# An antibody Fv against a diatom fibronectin type-III domain

An aspartate at the end of a β-strand placed a negative charge in the middle of the site, between a hydrophobic stretch of that strand and loops bearing a tyrosine and a glycine. The target was a fibronectin type-III domain-containing protein from Eucampia antarctica, possibly a single domain of it. All structures and outcomes here were computed, and binding was never measured.

Target: MTTPSQPKPTLVEATETVISVDFSPEASVQKYELKWKDYAAQSWDSKQVEFTTSDGKINVEVTNLNPGTTYCLKLVAEGKEEGPELIVDTETIGCTPKQKTCCTVQ

Starting Fv: VH: EVQLVESGGGVVQPGRSLRLSCAASGFDFNTLRMHWVRQAPGKGLEWVAVIRGSKEKKYYADSVKGRFTISRDNSKSTLYLQMNNLRAEDTAVYYCARLIRVHNKKGGNYADFFDYWGQGTLVTVSS VL: QSVLTQPPSVSAAPGQKVTISCSGSSSDIEYWDVSWYQQLPGTAPKLLIYDIGKRLSGIPDRFSGSKSGTSATLGITGLQTGDEADYYCGTPDNGGYPMVFGGGTKLTVL

Backbone model:
């Protein structure tokens, strides 16, 4: 019996501070963890993904992200190999050049 | 792995048009900001244009604004540069490049960098 | 649009150390973190250093970067003939350019 490969999250929407993804859970997996990080970060943030066995696609959101920033996301089934990574840019915030904290280049 | 492959360069007369393509593979092209950067023979690097991912907002260097149009076809993972009304000073090797932005958690600083570049395609504008 | 100033050339013997400066302003280098690119003769630029002093995976630790105020520095120790290239600093500017490059520095290894 082969262990199913973990799904790659599919982008649904990216805003300035939120990335929304979905995936189809494998029938034999009871728990997933969504992991994400800033592209260059050394460690991952994570959260548990709740679903029922009858769900088709599962939508998961990651919030409180930085605008205009490149993130990596992946799914990990409990006790199994991690899945493929998705790379996503969050949207930028428009600002004037005089406002350092909100100023992002285009 | 990640690859960016430019094509469409050539020799054209001033006032003519040329369209460059950049085929991307090995990464999720659709959401990432993509750029064109050029380098005139014997000169340094000059940023030309950017296009954002799924929302396709576009920005240009002053030297090309109104003449060049950046675009993308996400279904083909391809970036384009339409260059109209070409001038001698547009002669350069044109690179496509992928920009990564990370947020330095100290004080809100950002680090932007081009982590992958194509090999470049030469555009020569001469009469 | 910002101007980033680099020396046009530097040189040193194999095994020696060089530094390459990149002078900017409060609207670029001071505000944004700096990246450094190597361009070997006849090739495309290649990222060496991002986020001031972080090396891209696979880049030897003899390459280093630092920043102080409006100036950034690339350091190269243990020079090899294969390091002979043009080197560019880059940073966004607050005027809206996503990347402004320095004029480039030609490193000659004698």
């Amino acid at each position: 019996m082969t262990t199913p490969s973990q799904p790659k999250p599919t982008l649904v929407e990216a805003t300035e501070t939120v990335i929304s993804v979905d995936f189809s859970p494998e029938a034999s997996v009871q728990k997933y963890e969504l992991k994400w990080k800033d592209y260059a970060a050394q460690s991952w943030d994570s959260k548990q993904v709740e679903f029922t066995t009858s769900d088709g696609k599962i939508n998961v959101e990651v919030t409180n992200l930085n605008p205009g920033t490149t993130y990596c996301l992946k799914l990990v089934a409990e006790g199994k190999e991690e899945g493929p990574e998705l790379i996503v840019d969050t949207e930028t915030i428009g600002c004037t050049p005089k406002q350092k904290t909100c100023c992002t280049v285009q | 792995e990640v690859q960016l492959v430019e094509s469409g360069g050539g020799v054209v007369q001033p006032g003519r048009s040329l369209r460059l393509s950049c085929a991307a593979s090995g990464f999720d092209f659709n959401t990432l900001r993509m750029h064109w950067v050029r380098q005139a023979p014997g000169k340094g690097l000059e940023w030309v244009a950017v296009i954002r991912g799924s929302k396709e907002k576009k920005y240009y260097a002053d030297s090309v604004k109104g003449r060049f149009t950046i675009s993308r076809d996400n279904s083909k993972s391809t970036l384009y540069l339409q260059m109209n009304n070409l001038r001698a000073e547009d002669t350069a090797v044109y690179y496509c490049a992928r920009l990564i932005r990370v947020h330095n958690k100290k004080g809100g600083n950002y680090a932007d960098f081009f982590d992958y570049w194509g090999q470049g395609t030469l555009v020569t504008v001469s009469s | 649009q910002s101007v980033l100033t680099q020396p046009p050339s530097v040189s040193a013997a194999p095994g020696q150390k060089v530094t390459i400066s990149c002078s900017g302003s409060s609207s670029d280098i001071e505000y944004w973190d700096v990246s450094w690119y190597q361009q070997l003769p006849g090739t495309a630029p290649k990222l060496l250093i991002y986020d001031i002093g972080k090396r891209l995976s696979g880049i030897p630790d003899r390459f280093s970067g630092s920043k102080s105020g409006t100036s950034a520095t690339l350091g190269i120790t243990g020079l090899q003939t294969g390091d002979e290239a043009d080197y560019y600093c880059g940073t966004p500017d607050n005027g809206g350019y996503p990347m402004v490059f320095g004029g480039g520095t030609k490193l000659t290894v004698l």

Binder residues are marked HC (heavy chain) or LC (light chain) and numbered sequentially along each chain; unmarked residues belong to the target. Initially, CDR-H1 lay along the strand from L86 to the aspartate, D89, while CDR-H3 covered Y39 and G68–T70. Each step was made on the best design so far, called the working design.

## The light-chain edge and the aspartate

The first step, LC Y31L in CDR-L1 with LC N94T in CDR-L3, left the modelled interaction about unchanged. The leucine gave up the tyrosine's contact with K100, the threonine only grazed Q99, and LC Y50 left A40. These contacts seemed dispensable, and neither substitution was kept.

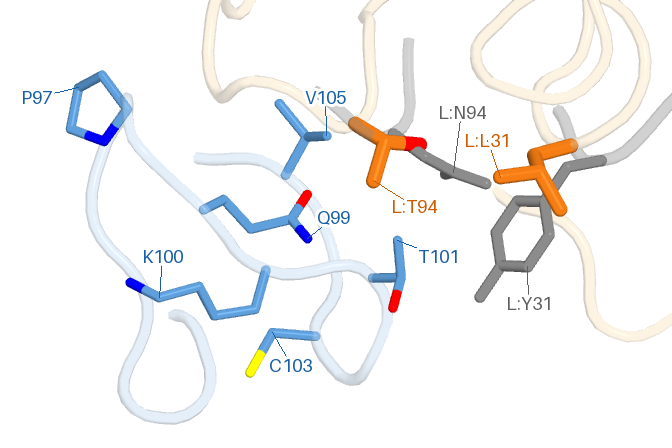
LC Y31L and LC N94T near Q99 and K100, with old side chains gray, new ones orange and target residues blue. In every panel, a dashed line is a polar contact in that particular model; the text follows the consensus of the predictions, so the two can differ.

HC R33H in CDR-H1, together with LC G95S in CDR-L3, was predicted to strengthen binding. The arginine had formed a salt bridge with D89 and a hydrogen bond to the G68 backbone. Histidine lost both, but rested against D89 and retained the main-chain bond to it as the pose shifted. LC residue 95 made no steady contact in either form. The salt bridge thus appeared unnecessary, although neither substitution could be credited alone. Both entered the working design.

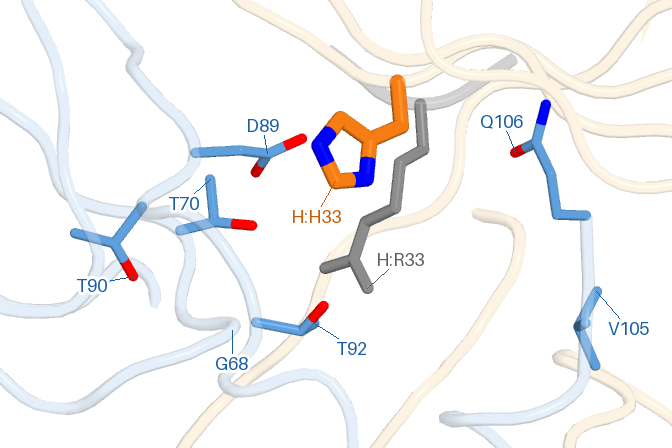
HC R33H beside G68, D89 and T90.

LC N94Y scored level with the working design and was not retained. The asparagine had by then formed a hydrogen bond to Q99, which the tyrosine merely brushed, suggesting that this bond contributed little.

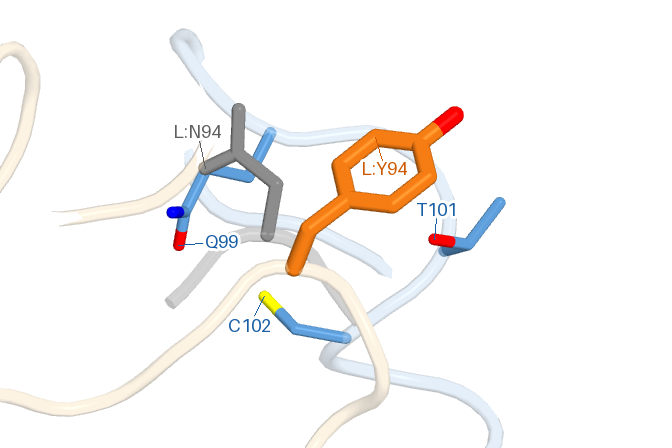
LC N94Y near Q99, T101 and C102.

## CDR-H3 and its neighbouring loops

Three CDR-H3 substitutions, HC R98S, R101T and Y110F, came out far behind in the prediction and were discarded. HC R98 had hydrogen-bonded to Y39, and HC R101 to G68 and T70, whereas HC Y110 had no steady partner. The variant could not be placed reliably. Shortening the arginines may have removed polar anchors, or the β-branched threonine may have disturbed main-chain pairing with T70.

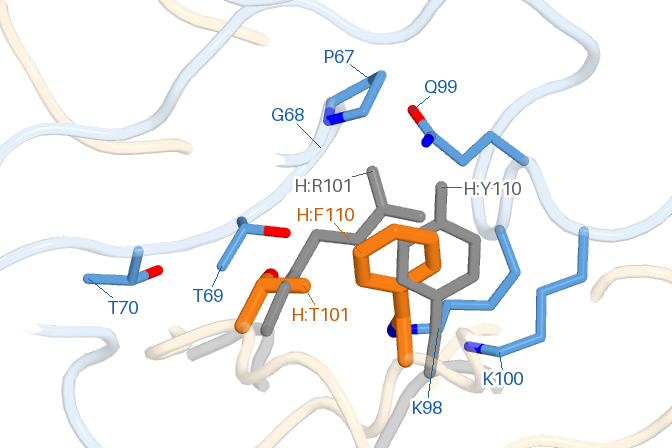
HC R101T and Y110F, with G68, T69, T70 and K98.

HC L32H in CDR-H1 with LC G96P in CDR-L3 was expected to reduce affinity sharply. The leucine had nestled against I87, V88 and D89, while the glycine only skimmed V105. No convincing complex emerged, and both substitutions were dropped. A polar ring plausibly suited that largely hydrophobic patch poorly, though proline could also have distorted its loop.

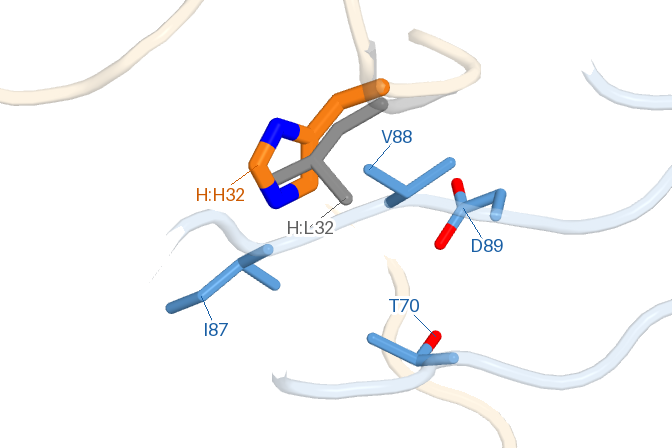
HC L32H facing I87, V88 and D89.

With HC T31I in CDR-H1 and HC I100Y and R101L in CDR-H3, the modelled interaction became much weaker, and the set was rejected. The threonine had hydrogen-bonded to the I87 backbone, the isoleucine had lain against Y39 and T70, and the arginine had reached the G68 backbone. The new pose was too uncertain to read. Lost polar side chains or crowding by the tyrosine could each have been responsible.

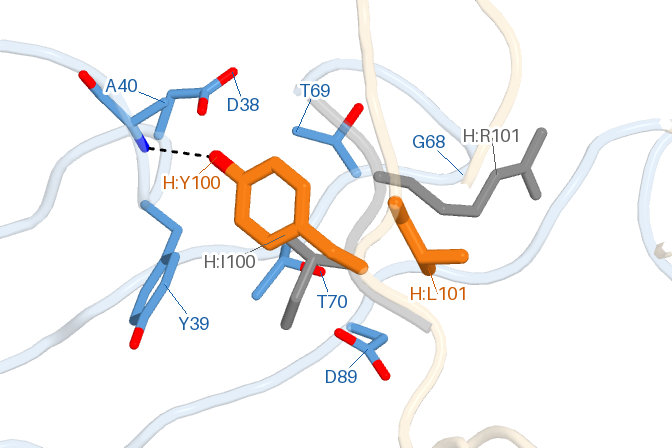
HC R101L and I100Y, with Y39, G68 and T70.

HC H103R and Y110N, both in CDR-H3, made no appreciable difference to predicted binding and were not kept. Histidine had touched N66 and T69; in a shifted pose, arginine touched only T69. HC residue 110 remained without a steady contact.

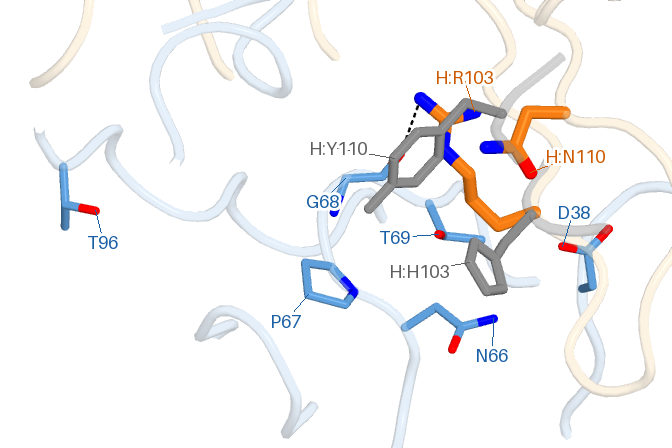
HC H103R and Y110N, with N66, G68 and T69.

HC L32N, paired with HC Y59N in CDR-H2, scored far below the working design and was abandoned. No dependable pose was found. Since the tyrosine had only grazed V105, the likelier cause was replacing the leucine on I87 and V88 with a polar amide.

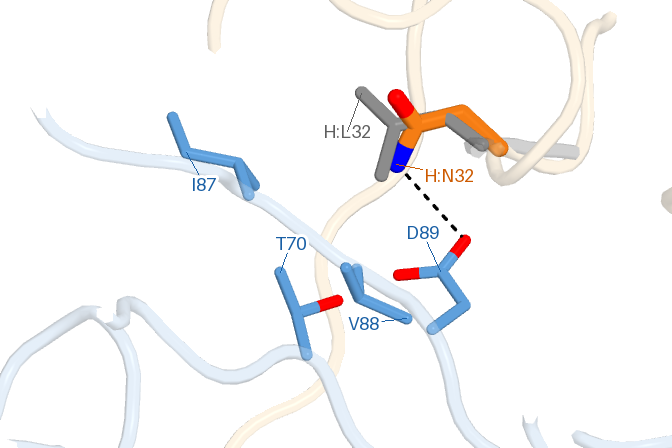
HC L32N opposite I87, V88 and D89.

HC L99N, alone in CDR-H3, was predicted to weaken binding severely and was not adopted. The leucine had made only glancing contact with T70 and D89, yet the variant had no well-defined pose. Contacts did not explain this; the leucine may have supported the loop's shape.

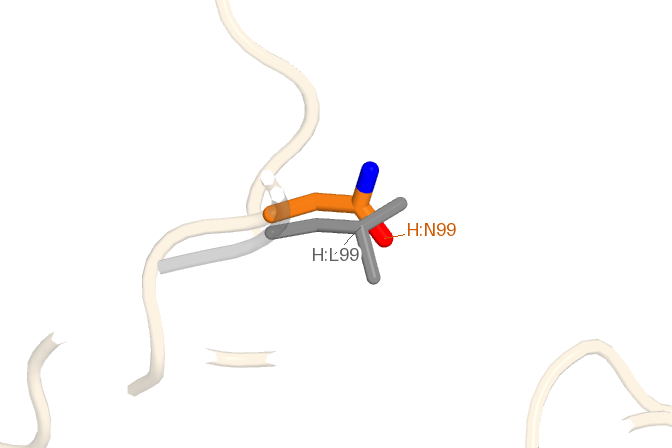
HC L99N, with no target residue close enough to be drawn.

## CDR-H2 and the flanks of the site

HC S54R in CDR-H2 came out ahead in the prediction and joined the working design. Serine had no steady partner, whereas the long, positive arginine formed a salt bridge with E91. The pose shifted, bringing HC F113 onto Y39 and HC H103 against G68, while HC T31 and H33 lost their main-chain bonds to D89. The gain belonged to this substitution and probably reflected charge complementarity with an acidic flank.

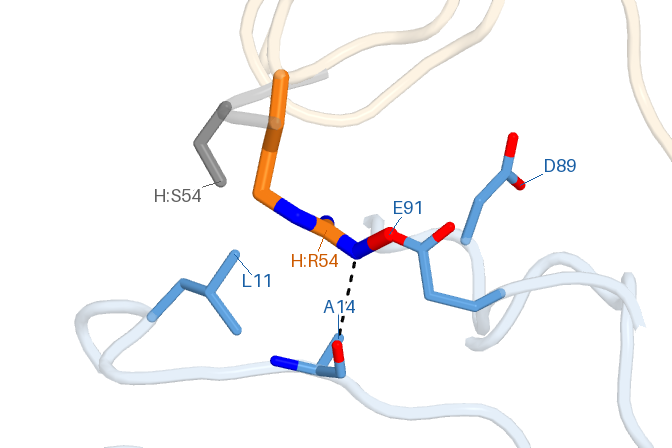
HC S54R near L11, D89 and E91.

HC D28E and H33R, both in CDR-H1, were expected to reduce affinity greatly and were set aside. The aspartate had paired with K8, lain against L86 and I87, and hydrogen-bonded to the I87 backbone; the histidine had only lightly touched D89. The variant gave no trustworthy pose. Glutamate kept the charge but may have been too long for that arrangement, although its effect was not isolated.

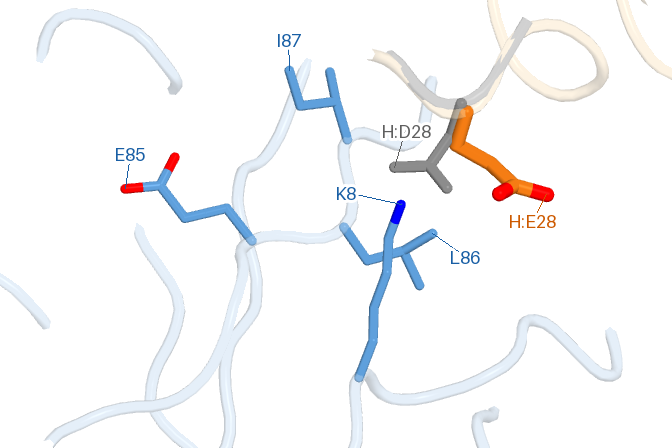
HC D28E beside K8, L86 and I87.

HC H103Y in CDR-H3 made the modelled interaction far weaker and was rejected. Histidine had made hydrogen bonds involving N66, G68 and T69, whereas tyrosine simply leaned on N66. The pose moved, and renewed bonds to D89 and Y39 did not compensate. Perhaps the large, rigid ring fitted this loop less readily than histidine or the flexible arginine tried earlier.

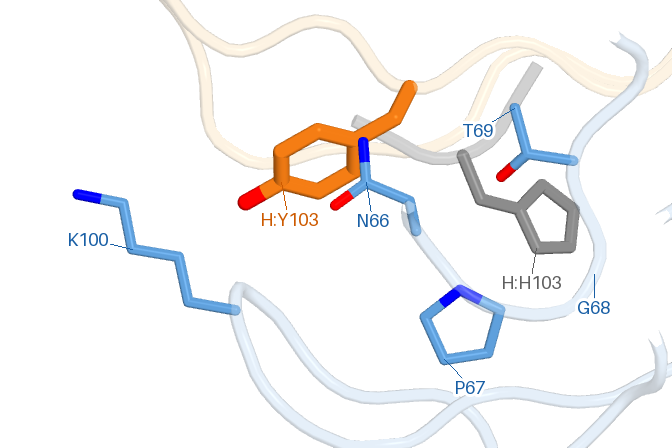
HC H103Y against N66, G68 and T69.

Combining HC H33R and H103Y with LC D93G in CDR-L3 scored far below the working design, so none was kept. The arginine regained its D89 salt bridge and G68 bond, while the tyrosine exchanged the histidine's loop contacts for a main-chain bond to D38. LC residue 93 had no steady contact before or after. The tyrosine, already costly alone, was the probable cause.

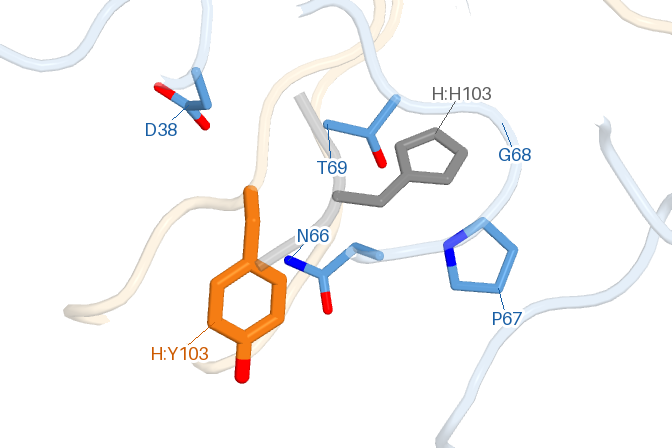
HC H103Y with D38, N66, G68 and T69.

## CDR-H1 along the strand

HC T31S, with HC Y110R and D112S in CDR-H3, was expected to enhance affinity, and all three were carried forward. Serine lost the threonine's bond to I87 but stayed on V88 and paired its backbone with that of D89. In the shifted pose, HC H33 also rebonded to D89 and HC R52 reached T92. HC residue 110 left P97 and K98, and HC residue 112 still had no steady partner. Closer strand pairing or a more positive binder might have helped, but the contributions could not be separated.

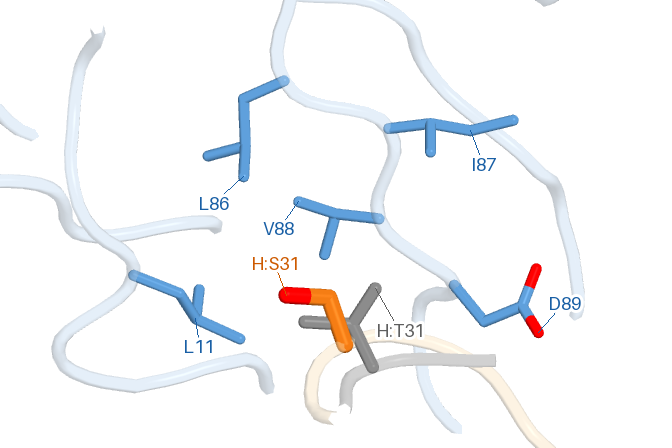
HC T31S beside I87, V88 and D89.

HC S31L with H33R finished level in the prediction and was not retained. Leucine added contacts with L11 and L86, and arginine bridged to D89 and bonded to the G68 and T90 backbones. However, HC D28 slipped off L86 and I87, possibly cancelling those gains.

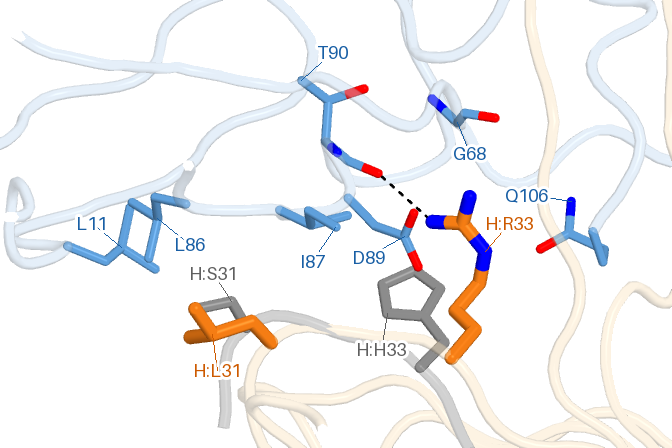
HC H33R and S31L, with L11, G68, L86 and D89.

HC S31L and L32I, with LC D33G in CDR-L1, were predicted to weaken binding substantially and were discarded. HC L31 again reached L11 and L86. The isoleucine held I87 and V88 but lost D89, while HC D28 no longer rested on I87. LC residue 33 made no steady contact either way, though LC W32 left V105. Because HC S31L had been tolerated in the previous pairing, suspicion fell on the isoleucine's branching or the glycine's flexibility.

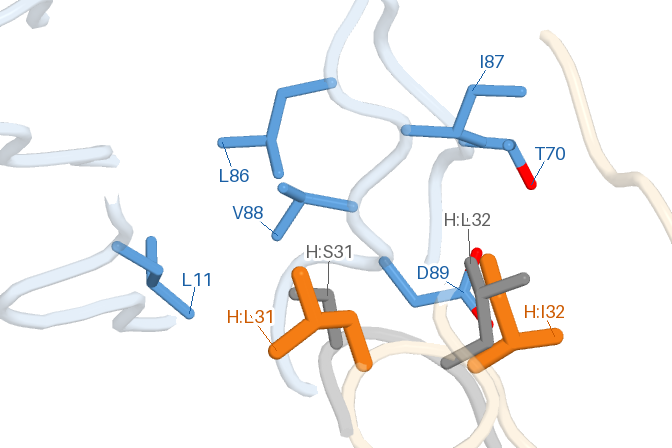
HC S31L and L32I, with L11, I87, V88 and D89.

## The resulting design

The overall best carried HC T31S, R33H, S54R, Y110R and D112S with LC G95S. It scored far above the starting Fv, although its predicted interface was only moderately confident.

Final Fv: VH: EVQLVESGGGVVQPGRSLRLSCAASGFDFNSLHMHWVRQAPGKGLEWVAVIRGRKEKKYYADSVKGRFTISRDNSKSTLYLQMNNLRAEDTAVYYCARLIRVHNKKGGNRASFFDYWGQGTLVTVSS VL: QSVLTQPPSVSAAPGQKVTISCSGSSSDIEYWDVSWYQQLPGTAPKLLIYDIGKRLSGIPDRFSGSKSGTSATLGITGLQTGDEADYYCGTPDNSGYPMVFGGGTKLTVL

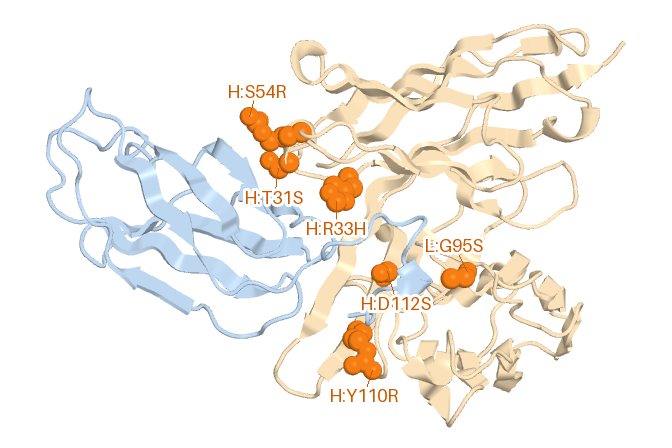
The whole final complex, with the target pale blue, the binder pale orange and side chains differing from the start shown as orange spheres.

## What the target asked of a binder

Along the strand, the predictions favored aspartate at HC 28 facing K8, leucine at HC 32 on I87 and V88, and main-chain bonds to D89 from HC S31 and H33. A salt bridge to D89 was not required. They also favored positive side chains in CDR-H2: in the final model HC R52 paired with E91 and HC K55 with E13, while HC R54 lay on L11.

In CDR-H3, the favored arrangement placed hydrophobic HC I100, V102 and F113 around Y39, HC R101 along G68 and T70, and histidine at HC 103 beside N66. The clearest substitutions to avoid were HC L99N and H103Y. Every variant altering HC D28, L32, I100 or R101 also fared much worse in the prediction, though always alongside other changes. The light-chain edge near Q99 and K100 appeared to matter little.